The starting design is a 115-residue nanobody, set mainly by its CDR2 against a small helix, loop and strand patch on pyruvate synthase from a Candidatus Aenigmatarchaeota archaeon.

Target: MKTDADIRYEEKKDMKNQELEKTANWRVFIPKIDLKRCNKNYRCFVVCPHDAVDIKKDGFPAIDASKCTGCLICLRECEPAAISEERE

Starting nanobody: QVQLQESGGGLVQAGGSLRLSCAASGSYSSRYAETWYRQAPGKQREWVATMFDYSRTVYASSVEGRFTLSRDNAKNTVYLQMNSLKPEDTAVYYCNLLTRRNDYWGQGTQVTVSS

Structure prediction before any mutation:
Amino acid sequence: MKTDADIRYEEKKDMKNQELEKTANWRVFIPKIDLKRCNKNYRCFVVCPHDAVDIKKDGFPAIDASKCTGCLICLRECEPAAISEERE
Amino acid sequence: QVQLQESGGGLVQAGGSLRLSCAASGSYSSRYAETWYRQAPGKQREWVATMFDYSRTVYASSVEGRFTLSRDNAKNTVYLQMNSLKPEDTAVYYCNLLTRRNDYWGQGTQVTVSS
């Protein structure tokens, strides 16, 4: 039997899911990493506010499009300028 | 603020082993990466290995299988165990701590591998 508290918790859960979908759908640019320029200093990993940078087995970073909001902080912080924007 | 102190470098014959230590003073609680780099004379600095805040490790292909990262959380120290050393491993080894706010470097420790 669902109580009023259960209904409110379910509504909050749905709102979080909707915000995630909205953020991903509104992204105009996604960062792209040039592996030839990347020096593996991992600045992109540490600065991403959404933890959208995964580290592959070979040590190169990769962007998880499901978490990335397109804020491009990683592009701005990348010392060797290995990250560019790509229109989605 | 964080300070890094490296130790464990020295002279060793080819095939030998050394363990480098990077002790951090201070605290850092957000996402971070702890990296060893090395630089031989006249060459660009080379990435060697990184340990991430979730304990995953990645290694350069030139050292994989020979070098191992580990961490003692109680001492806030990262270790680089270097086995099967080659003359090509001769370099100054630098420990680096990258946090969201700051990039910290040790002073470097010399590793010399004689043939």
């Amino acid at each position: 039997m669902k109580t009023d508290a259960d209904i409110r918790y379910e509504e909050k859960k749905d709102m979080k899911n909707q915000e995630l979908e909205k953020t991903a759908n509104w992204r105009v640019f996604i960062p792209k990493i040039d592996l030839k320029r990347c020096n593996k200093n991992y600045r992109c990993f540490v600065v991403c506010p959404h933890d959208a940078v995964d580290i592959k087995k070979d040590g190169f970073p990769a962007i998880d499009a499901s978490k990335c909001t397109g804020c491009l902080i990683c592009l701005r912080e990348c010392e060797p300028a290995a990250i560019s924007e790509e229109r989605e | 603020q964080v300070q890094l102190q490296e130790s464990g470098g020295g002279l060793v014959q080819a095939g030998g082993s050394l363990r480098l230590s990077c002790a951090a003073s201070g605290s850092y609680s957000s996402r971070y990466a702890e990296t060893w780099y090395r630089q031989a004379p006249g060459k660009q600095r080379e990435w060697v290995a990184t340990m991430f805040d979730y304990s995953r490790t990645v290694y350069a292909s030139s050292v994989e299988g020979r070098f191992t990262l580990s961490r003692d959380n109680a001492k806030n120290t990262v270790y680089l165990q270097m086995n099967s050393l080659k003359p090509e491993d001769t370099a100054v080894y630098y420990c680096n701590l990258l946090t969201r706010r700051n990039d910290y470097w040790g002073q470097g420790t010399q590793v010399t591998v004689s043939s």

Numbering runs sequentially along each chain, not by an antibody scheme. The binder's Phe52 lies against target Tyr42, Phe45 and Ile55, while Leu98 in CDR3 meets target Tyr42, Arg43 and Val46. In CDR1, Arg31 forms a salt bridge with target Asp51. All structures and effects on binding here are a model's predictions, not measurements.

## Tyr54Lys

Tyr54 in CDR2 rests against target Phe45. Does Tyr54Lys improve affinity? No, predicted affinity is about equal, so tyrosine stays. The lysine finds no stable partner, while binder Arg100 gains a salt bridge to target Asp51. The ring contact may be dispensable, or the bridge may compensate.

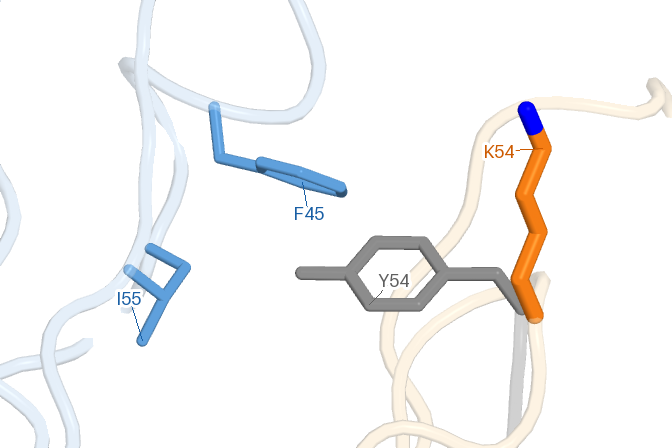
Tyr54Lys near target Phe45 and Ile55, with the old side chain gray, the new one orange and target residues blue. Only one of the repeated predictions is pictured each time, with dashes for its possible hydrogen bonds; the text counts only contacts that most of the models share.

## Asp53Ser/Thr99Lys

Asp53 in CDR2 grazes target Phe45, and Thr99 in CDR3 grazes target Arg43 and Val46. Would Asp53Ser/Thr99Lys make the binder better? Probably not; it looks worse, with no reliable placement on the target. Lysine near the positive Arg43 could be unfavorable, but either mutation may be responsible.

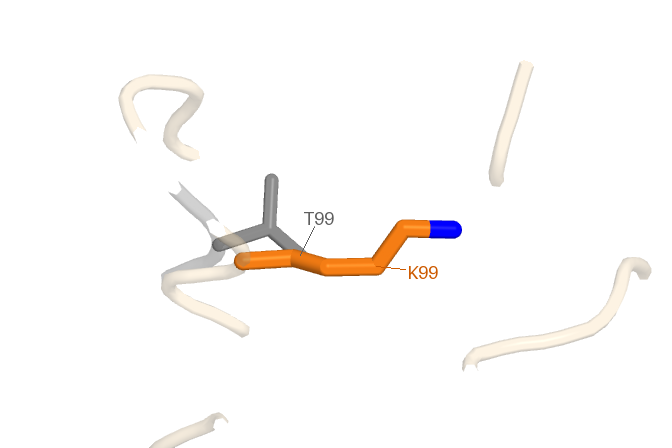
Thr99Lys laid onto the earlier pose, with no target residue close enough to draw.

## Tyr32Lys/Arg101Ile

Tyr32 in CDR1 brushes target Phe45 and Val46; Arg101 in CDR3 has no lasting contact. How would Tyr32Lys/Arg101Ile change the interaction? It is predicted to strengthen it, and both mutations carry forward.

Neither new residue makes more contact. Elsewhere, binder Arg31 hydrogen-bonds to the target's Phe45 backbone, and binder Trp47 and Val58 reach target Tyr42 and Ile55, though Tyr54 leaves Phe45. The benefit may be indirect.

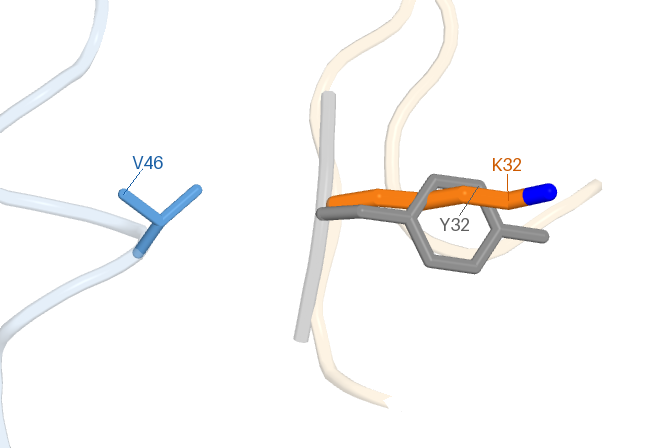
Tyr32Lys beside target Val46.

## Arg56Lys/Arg100Ser

Arg56 in CDR2 hydrogen-bonds to the backbone of target Ile55, and Arg100's backbone bonds to target Arg43. Is Arg56Lys/Arg100Ser beneficial, detrimental or neutral? Beneficial, in the model, and it becomes the best design so far.

Both bonds survive, and binder Lys32 settles against target Val46. Binder Arg31 loses its hold on target Phe45 and Asp51, so that salt bridge appears optional. Trimming two bulky arginines may ease the fit.

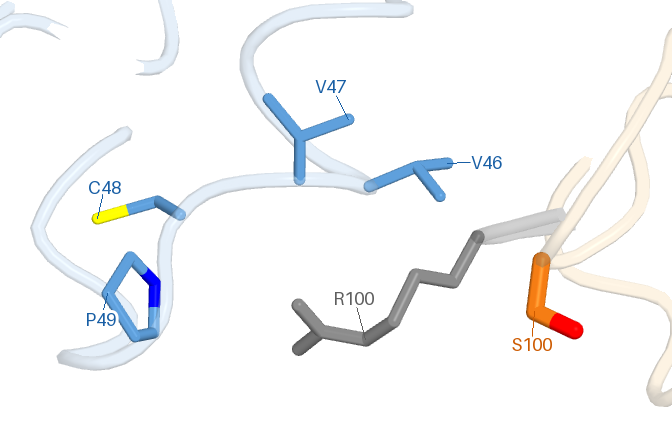
Arg100Ser near target Val46, Val47, Cys48 and Pro49.

## Phe52Arg

Phe52 spans target Tyr42, Phe45 and Ile55. Is the Phe52Arg mutant better, worse or the same? Far worse, by prediction. The binder adopts a different pose, with arginine lying against target Phe45, bonding to its backbone and pairing with target Asp51. Those polar links apparently cannot replace a ring among hydrophobic side chains.

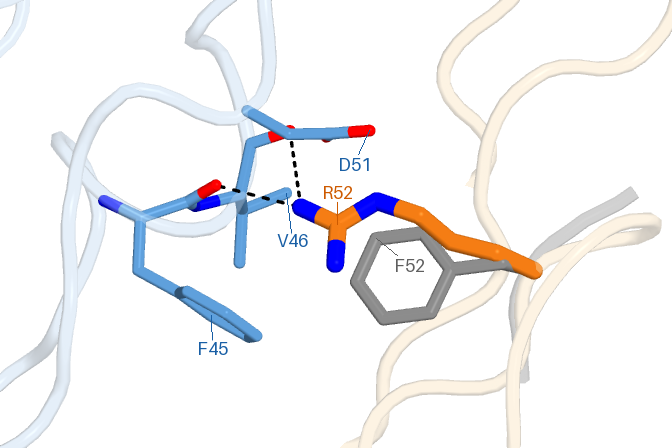
Phe52Arg with target Phe45, Val46 and Asp51, the old binder laid onto the new pose.

## Lys56Tyr/Leu98Tyr

Binder Lys56 bonds to the target's Ile55 backbone, and Leu98 nestles against target Tyr42 and Val46. Is Lys56Tyr/Leu98Tyr a stronger binder or a weaker one? A weaker one is predicted.

Tyr56 leans on Ile55 without the bond. Tyr98 hydrogen-bonds to target Asn41 and Glu79 and keeps Val46, but leaves Tyr42. Either loss could outweigh the additions.

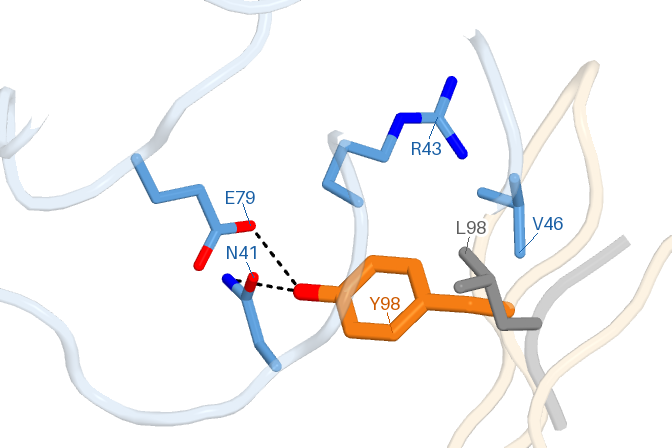
Leu98Tyr with target Asn41, Arg43, Val46 and Glu79, the old binder laid onto the new pose.

## Leu98Tyr

Does Leu98Tyr alone, replacing the leucine against target Tyr42 and Val46, improve affinity? No, predicted affinity is far poorer, and the model cannot place the binder with confidence. Tyrosine is probably too bulky and polar here, and Tyr56 may have softened the damage in the previous mutant.

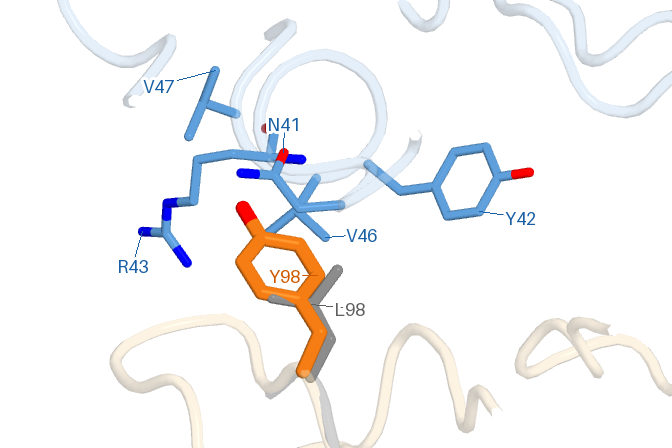
Leu98Tyr laid onto the earlier pose, near target Asn41, Tyr42, Arg43, Val46 and Val47.

## Thr50Val

Thr50 in CDR2 sits against target Tyr42. Would Thr50Val make the binder better? Probably not; it looks worse. Valine keeps that contact and binder Trp47 gains a hydrogen bond to Tyr42, while binder Val58 loses target Gly59. The swap replaces a hydroxyl with a methyl, so the hydroxyl may matter, though the contacts do not show how.

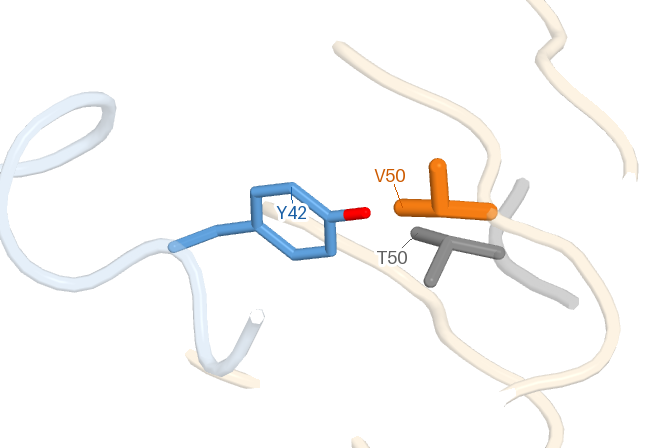
Thr50Val beside target Tyr42.

## Asp53Asn/Tyr59Trp

In CDR2, Asp53 skims target Phe45 and Tyr59 skims target Lys57. How would Asp53Asn/Tyr59Trp change the interaction? It is expected to weaken it. Asn53 loses contact, and Trp59 only brushes target Lys57 and Asp58. Both mutants lacking Asp53 fare worse, hinting that it supports the loop, but neither isolates it.

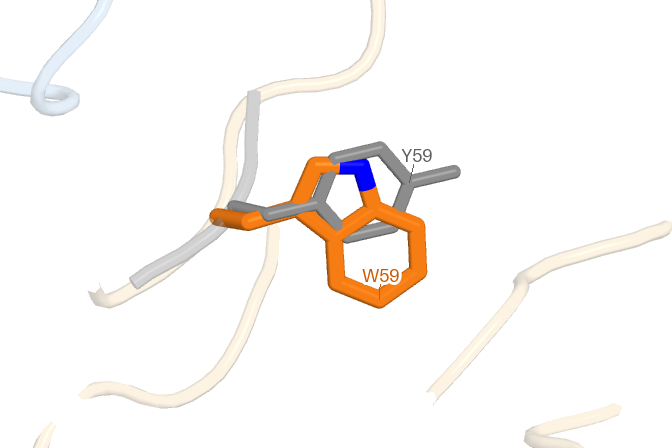
Tyr59Trp, with no target residue near enough to show.

## Thr99Trp

Thr99 lies at the edge of target Arg43 and Val46. Is Thr99Trp beneficial, detrimental or neutral? Strongly detrimental, the model predicts.

The large ring only grazes Val46. Binder Arg31 regains its bridge to target Asp51, but Lys32 comes off Val46 and framework Tyr37 loses a hydrogen bond to the target's Lys40 backbone. The bulk probably disturbs its neighbors without finding a pocket.

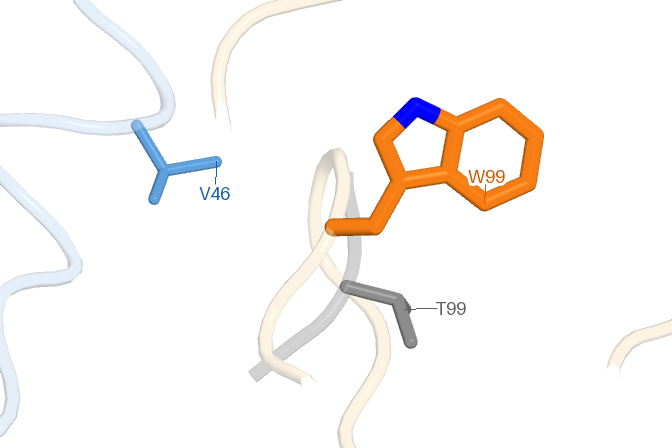
Thr99Trp near target Val46.

## Thr57Ile

Thr57 in CDR2 has no consistent contact with the target. Is the Thr57Ile mutant better, worse or the same? Better, by prediction, and isoleucine is carried forward. It makes no steady contact either, so the interface does not explain the gain. It might stabilize the stretch between binder Lys56 and Val58, which both engage the target.

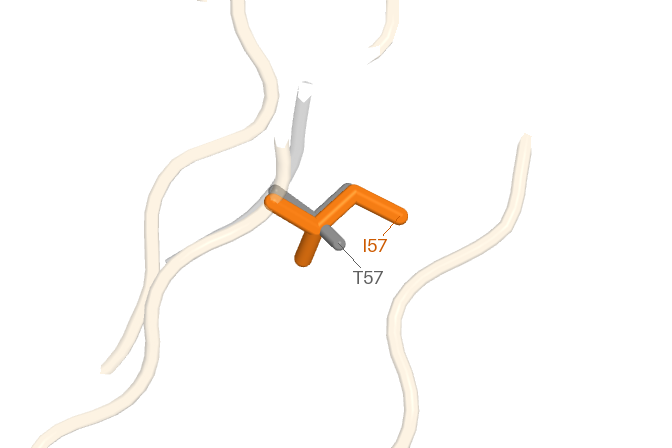
Thr57Ile, with no target residue within drawing range.

## Lys32Tyr/Ser100Arg

Lys32 rests on target Val46, while Ser100 lightly meets target Arg43 and Val46. Is Lys32Tyr/Ser100Arg, restoring two starting residues, a stronger binder or a weaker one? A much weaker one in the model.

Tyr32 makes only glancing contact. Binder Arg100 and Arg31 both bridge to target Asp51, but binder Trp47 and Val58 lose target Asp58 and Lys57, and Ile101's backbone bond to target Arg43 disappears. Reaching Asp51 may pull the binder from more useful contacts.

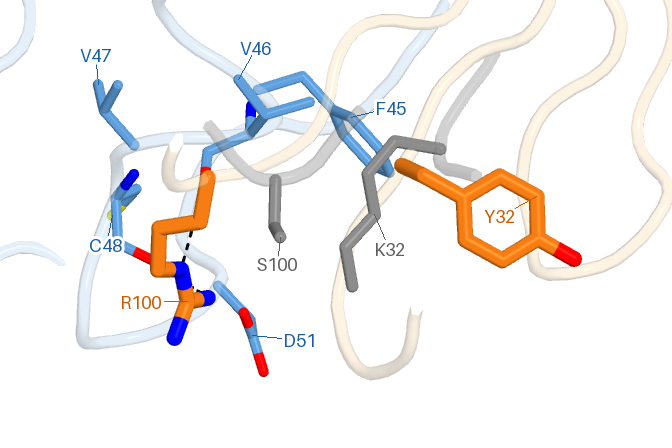
Lys32Tyr/Ser100Arg with target Phe45, Val46, Val47, Cys48 and Asp51.

## Phe52Lys/Lys56Gln

Phe52 covers target Tyr42, Phe45 and Ile55, and binder Lys56 holds the Ile55 backbone. Does Phe52Lys/Lys56Gln improve affinity? No, computed affinity is far poorer.

The pose shifts as Lys52 reaches target Asp51 and the backbones of Phe45 and Cys48. Gln56 moves to Phe45, and the framework loses target Lys40. The resemblance to Phe52Arg suggests that losing the ring is much of the problem.

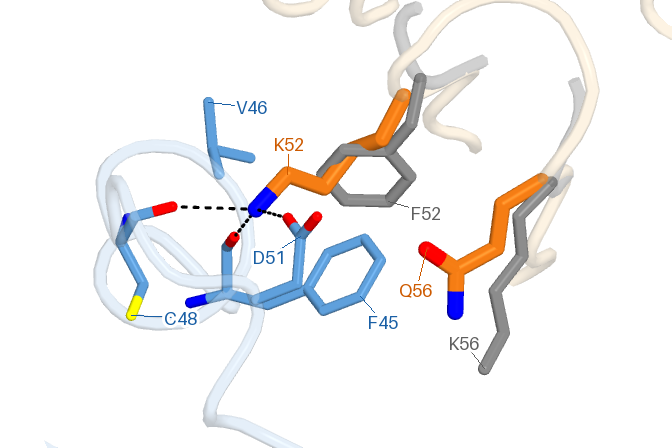
Phe52Lys/Lys56Gln with target Phe45, Val46, Cys48 and Asp51, the old binder laid onto the new pose.

## Phe52Tyr/Asn102Leu

Phe52 occupies the same hydrophobic patch, and Asn102 in CDR3 just reaches target Arg43. Would Phe52Tyr/Asn102Leu make the binder better? Probably not; it looks worse.

Tyr52 keeps target Phe45 and Ile55 but loses Tyr42. It bonds to the Ile55 backbone, while binder Lys56 stops doing so, suggesting competition from the added hydroxyl. Leu102 has no stable contact, and its share of the loss is unknown.

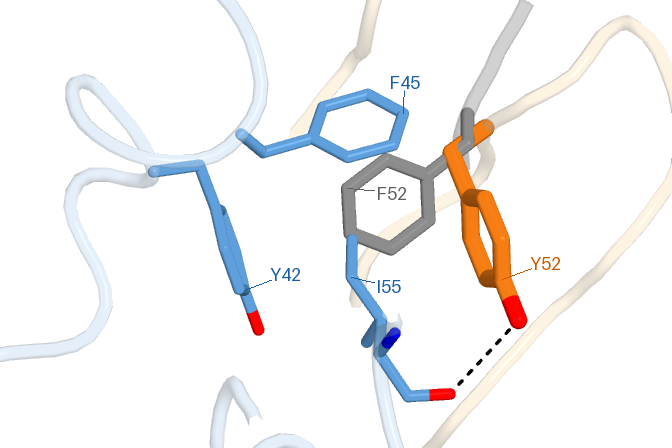
Phe52Tyr among target Tyr42, Phe45 and Ile55.

## Lys56Arg

Binder Lys56 donates a hydrogen bond to the target's Ile55 backbone. How would Lys56Arg, a return to the starting residue, change the interaction? It is predicted to weaken it.

Arginine keeps the bond and also lies against Ile55, but binder Tyr54 and Val58 lose target Phe45 and Lys57. The slimmer lysine seems to suit its neighbors, and may have contributed to the earlier Arg56Lys/Arg100Ser gain.

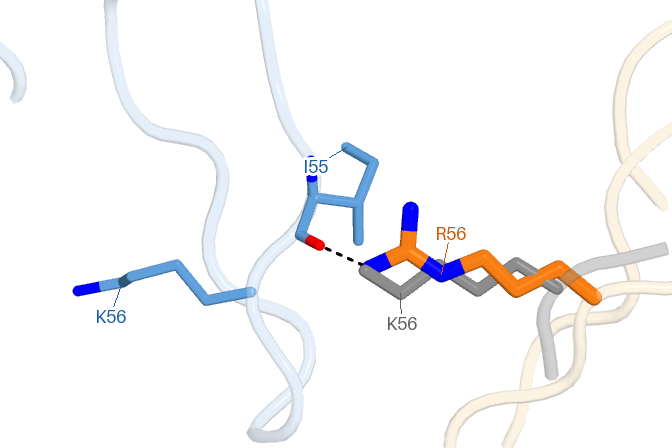
Binder Lys56Arg beside target Ile55 and Lys56.

## Lys56Leu/Val58Tyr

Near binder Lys56's bond to target Ile55, Val58 fits against target Ile55, Lys57 and Gly59. Is Lys56Leu/Val58Tyr beneficial, detrimental or neutral? Strongly detrimental, by prediction.

Leucine's side chain cannot hydrogen-bond and finds no lasting partner. Tyr58 keeps valine's contacts and adds target Lys56, while binder Tyr54 loses target Phe45. The missing bond, crowding by the ring, or both could explain the drop.

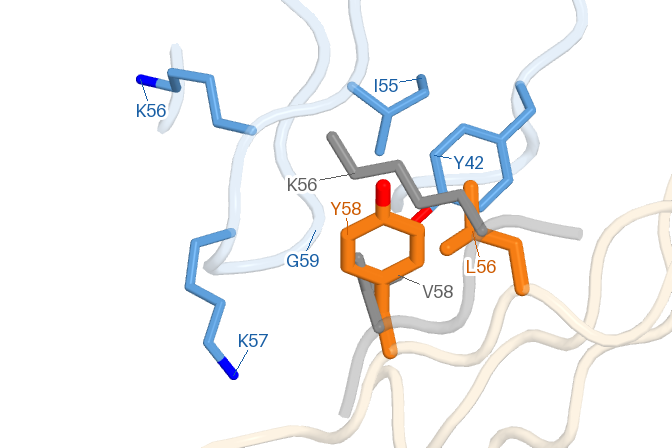
Lys56Leu/Val58Tyr with target Tyr42, Ile55, Lys56, Lys57 and Gly59.

## Tyr59Ala/Leu98Asn

Tyr59 brushes target Lys57, and Leu98 sits against target Tyr42 and Val46. Is the Tyr59Ala/Leu98Asn mutant better, worse or the same? Far worse in the model.

Ala59 loses contact. Asn98 hydrogen-bonds to target Arg43 and the Asn41 backbone but gives up Tyr42 and Val46. Polar bonds again seem a poor trade for leucine's fit, although removing Tyr59 may also cost something.

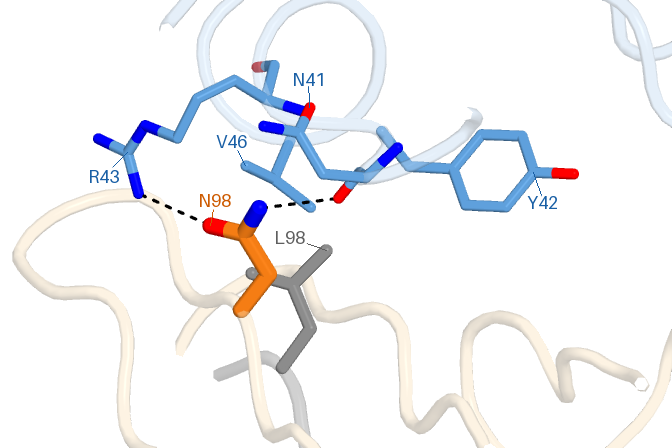
Leu98Asn with target Asn41, Tyr42, Arg43 and Val46.

## Thr35Asp/Tyr59Ser

Thr35 in CDR1 lightly meets target Tyr42, as Tyr59 does target Lys57. Is Thr35Asp/Tyr59Ser a stronger binder or a weaker one? A much weaker one is predicted, with no dependable binding position. A charge beside Tyr42 could be costly to bury, or losing the Tyr59 ring could unsettle CDR2.

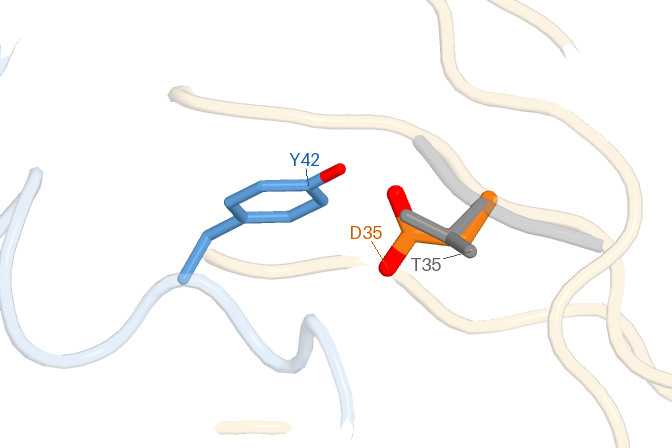
Thr35Asp laid onto the earlier pose, beside target Tyr42.

## Lys56Arg/Leu98Val

Binder Lys56 holds the target's Ile55 backbone, and Leu98 bridges target Tyr42 and Val46. Does Lys56Arg/Leu98Val improve affinity? No, predicted affinity is far poorer.

The pose shifts. Arg56 bonds to the backbones of target Ile55 and Lys56, while Val98 keeps Val46 but loses Tyr42. Lys56Arg alone costs less, so valine probably adds to the loss by being too short.

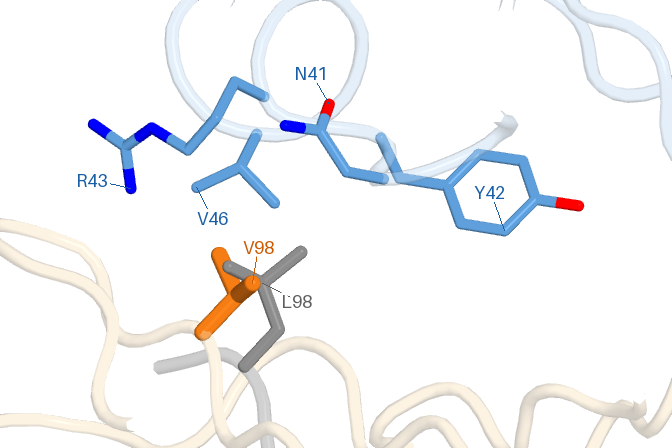
Leu98Val with target Asn41, Tyr42, Arg43 and Val46.

## What the predictions favor

The best design overall carries Tyr32Lys/Arg56Lys/Thr57Ile/Arg100Ser/Arg101Ile. It is predicted to bind far better than the start, with moderate confidence in the interface.

Final nanobody: QVQLQESGGGLVQAGGSLRLSCAASGSYSSRKAETWYRQAPGKQREWVATMFDYSKIVYASSVEGRFTLSRDNAKNTVYLQMNSLKPEDTAVYYCNLLTSINDYWGQGTQVTVSS

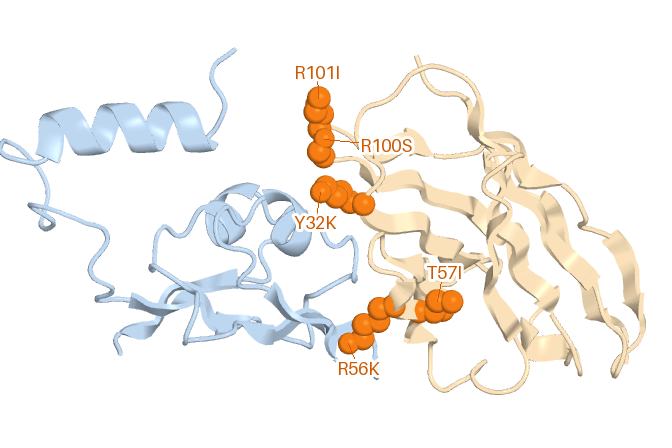
The final complex, with the target pale blue, the binder pale orange and the mutated side chains as orange spheres.

The predictions favor a closely fitted hydrophobic center: phenylalanine at binder position 52 against target Tyr42, Phe45 and Ile55, and leucine at 98 spanning target Tyr42 and Val46. Beside these, they prefer threonine at 50 and lysine at 56, which bonds to the target's Ile55 backbone. Binder Val58 and framework Trp47 and Tyr37 extend the interface toward target Lys57 to Gly59 and Lys40.

At the rim, the model favors binder Lys32 against target Val46, a small Ser100, and Ile101 with its backbone bonded to target Arg43, though these were never tested singly. Ile57 helps without steady contact.

The predictions argue against charge at binder position 52, bulk at 99, and larger, shorter or polar replacements at 98. Above all, they discourage trading the hydrophobic fit for extra hydrogen bonds or a salt bridge to target Asp51.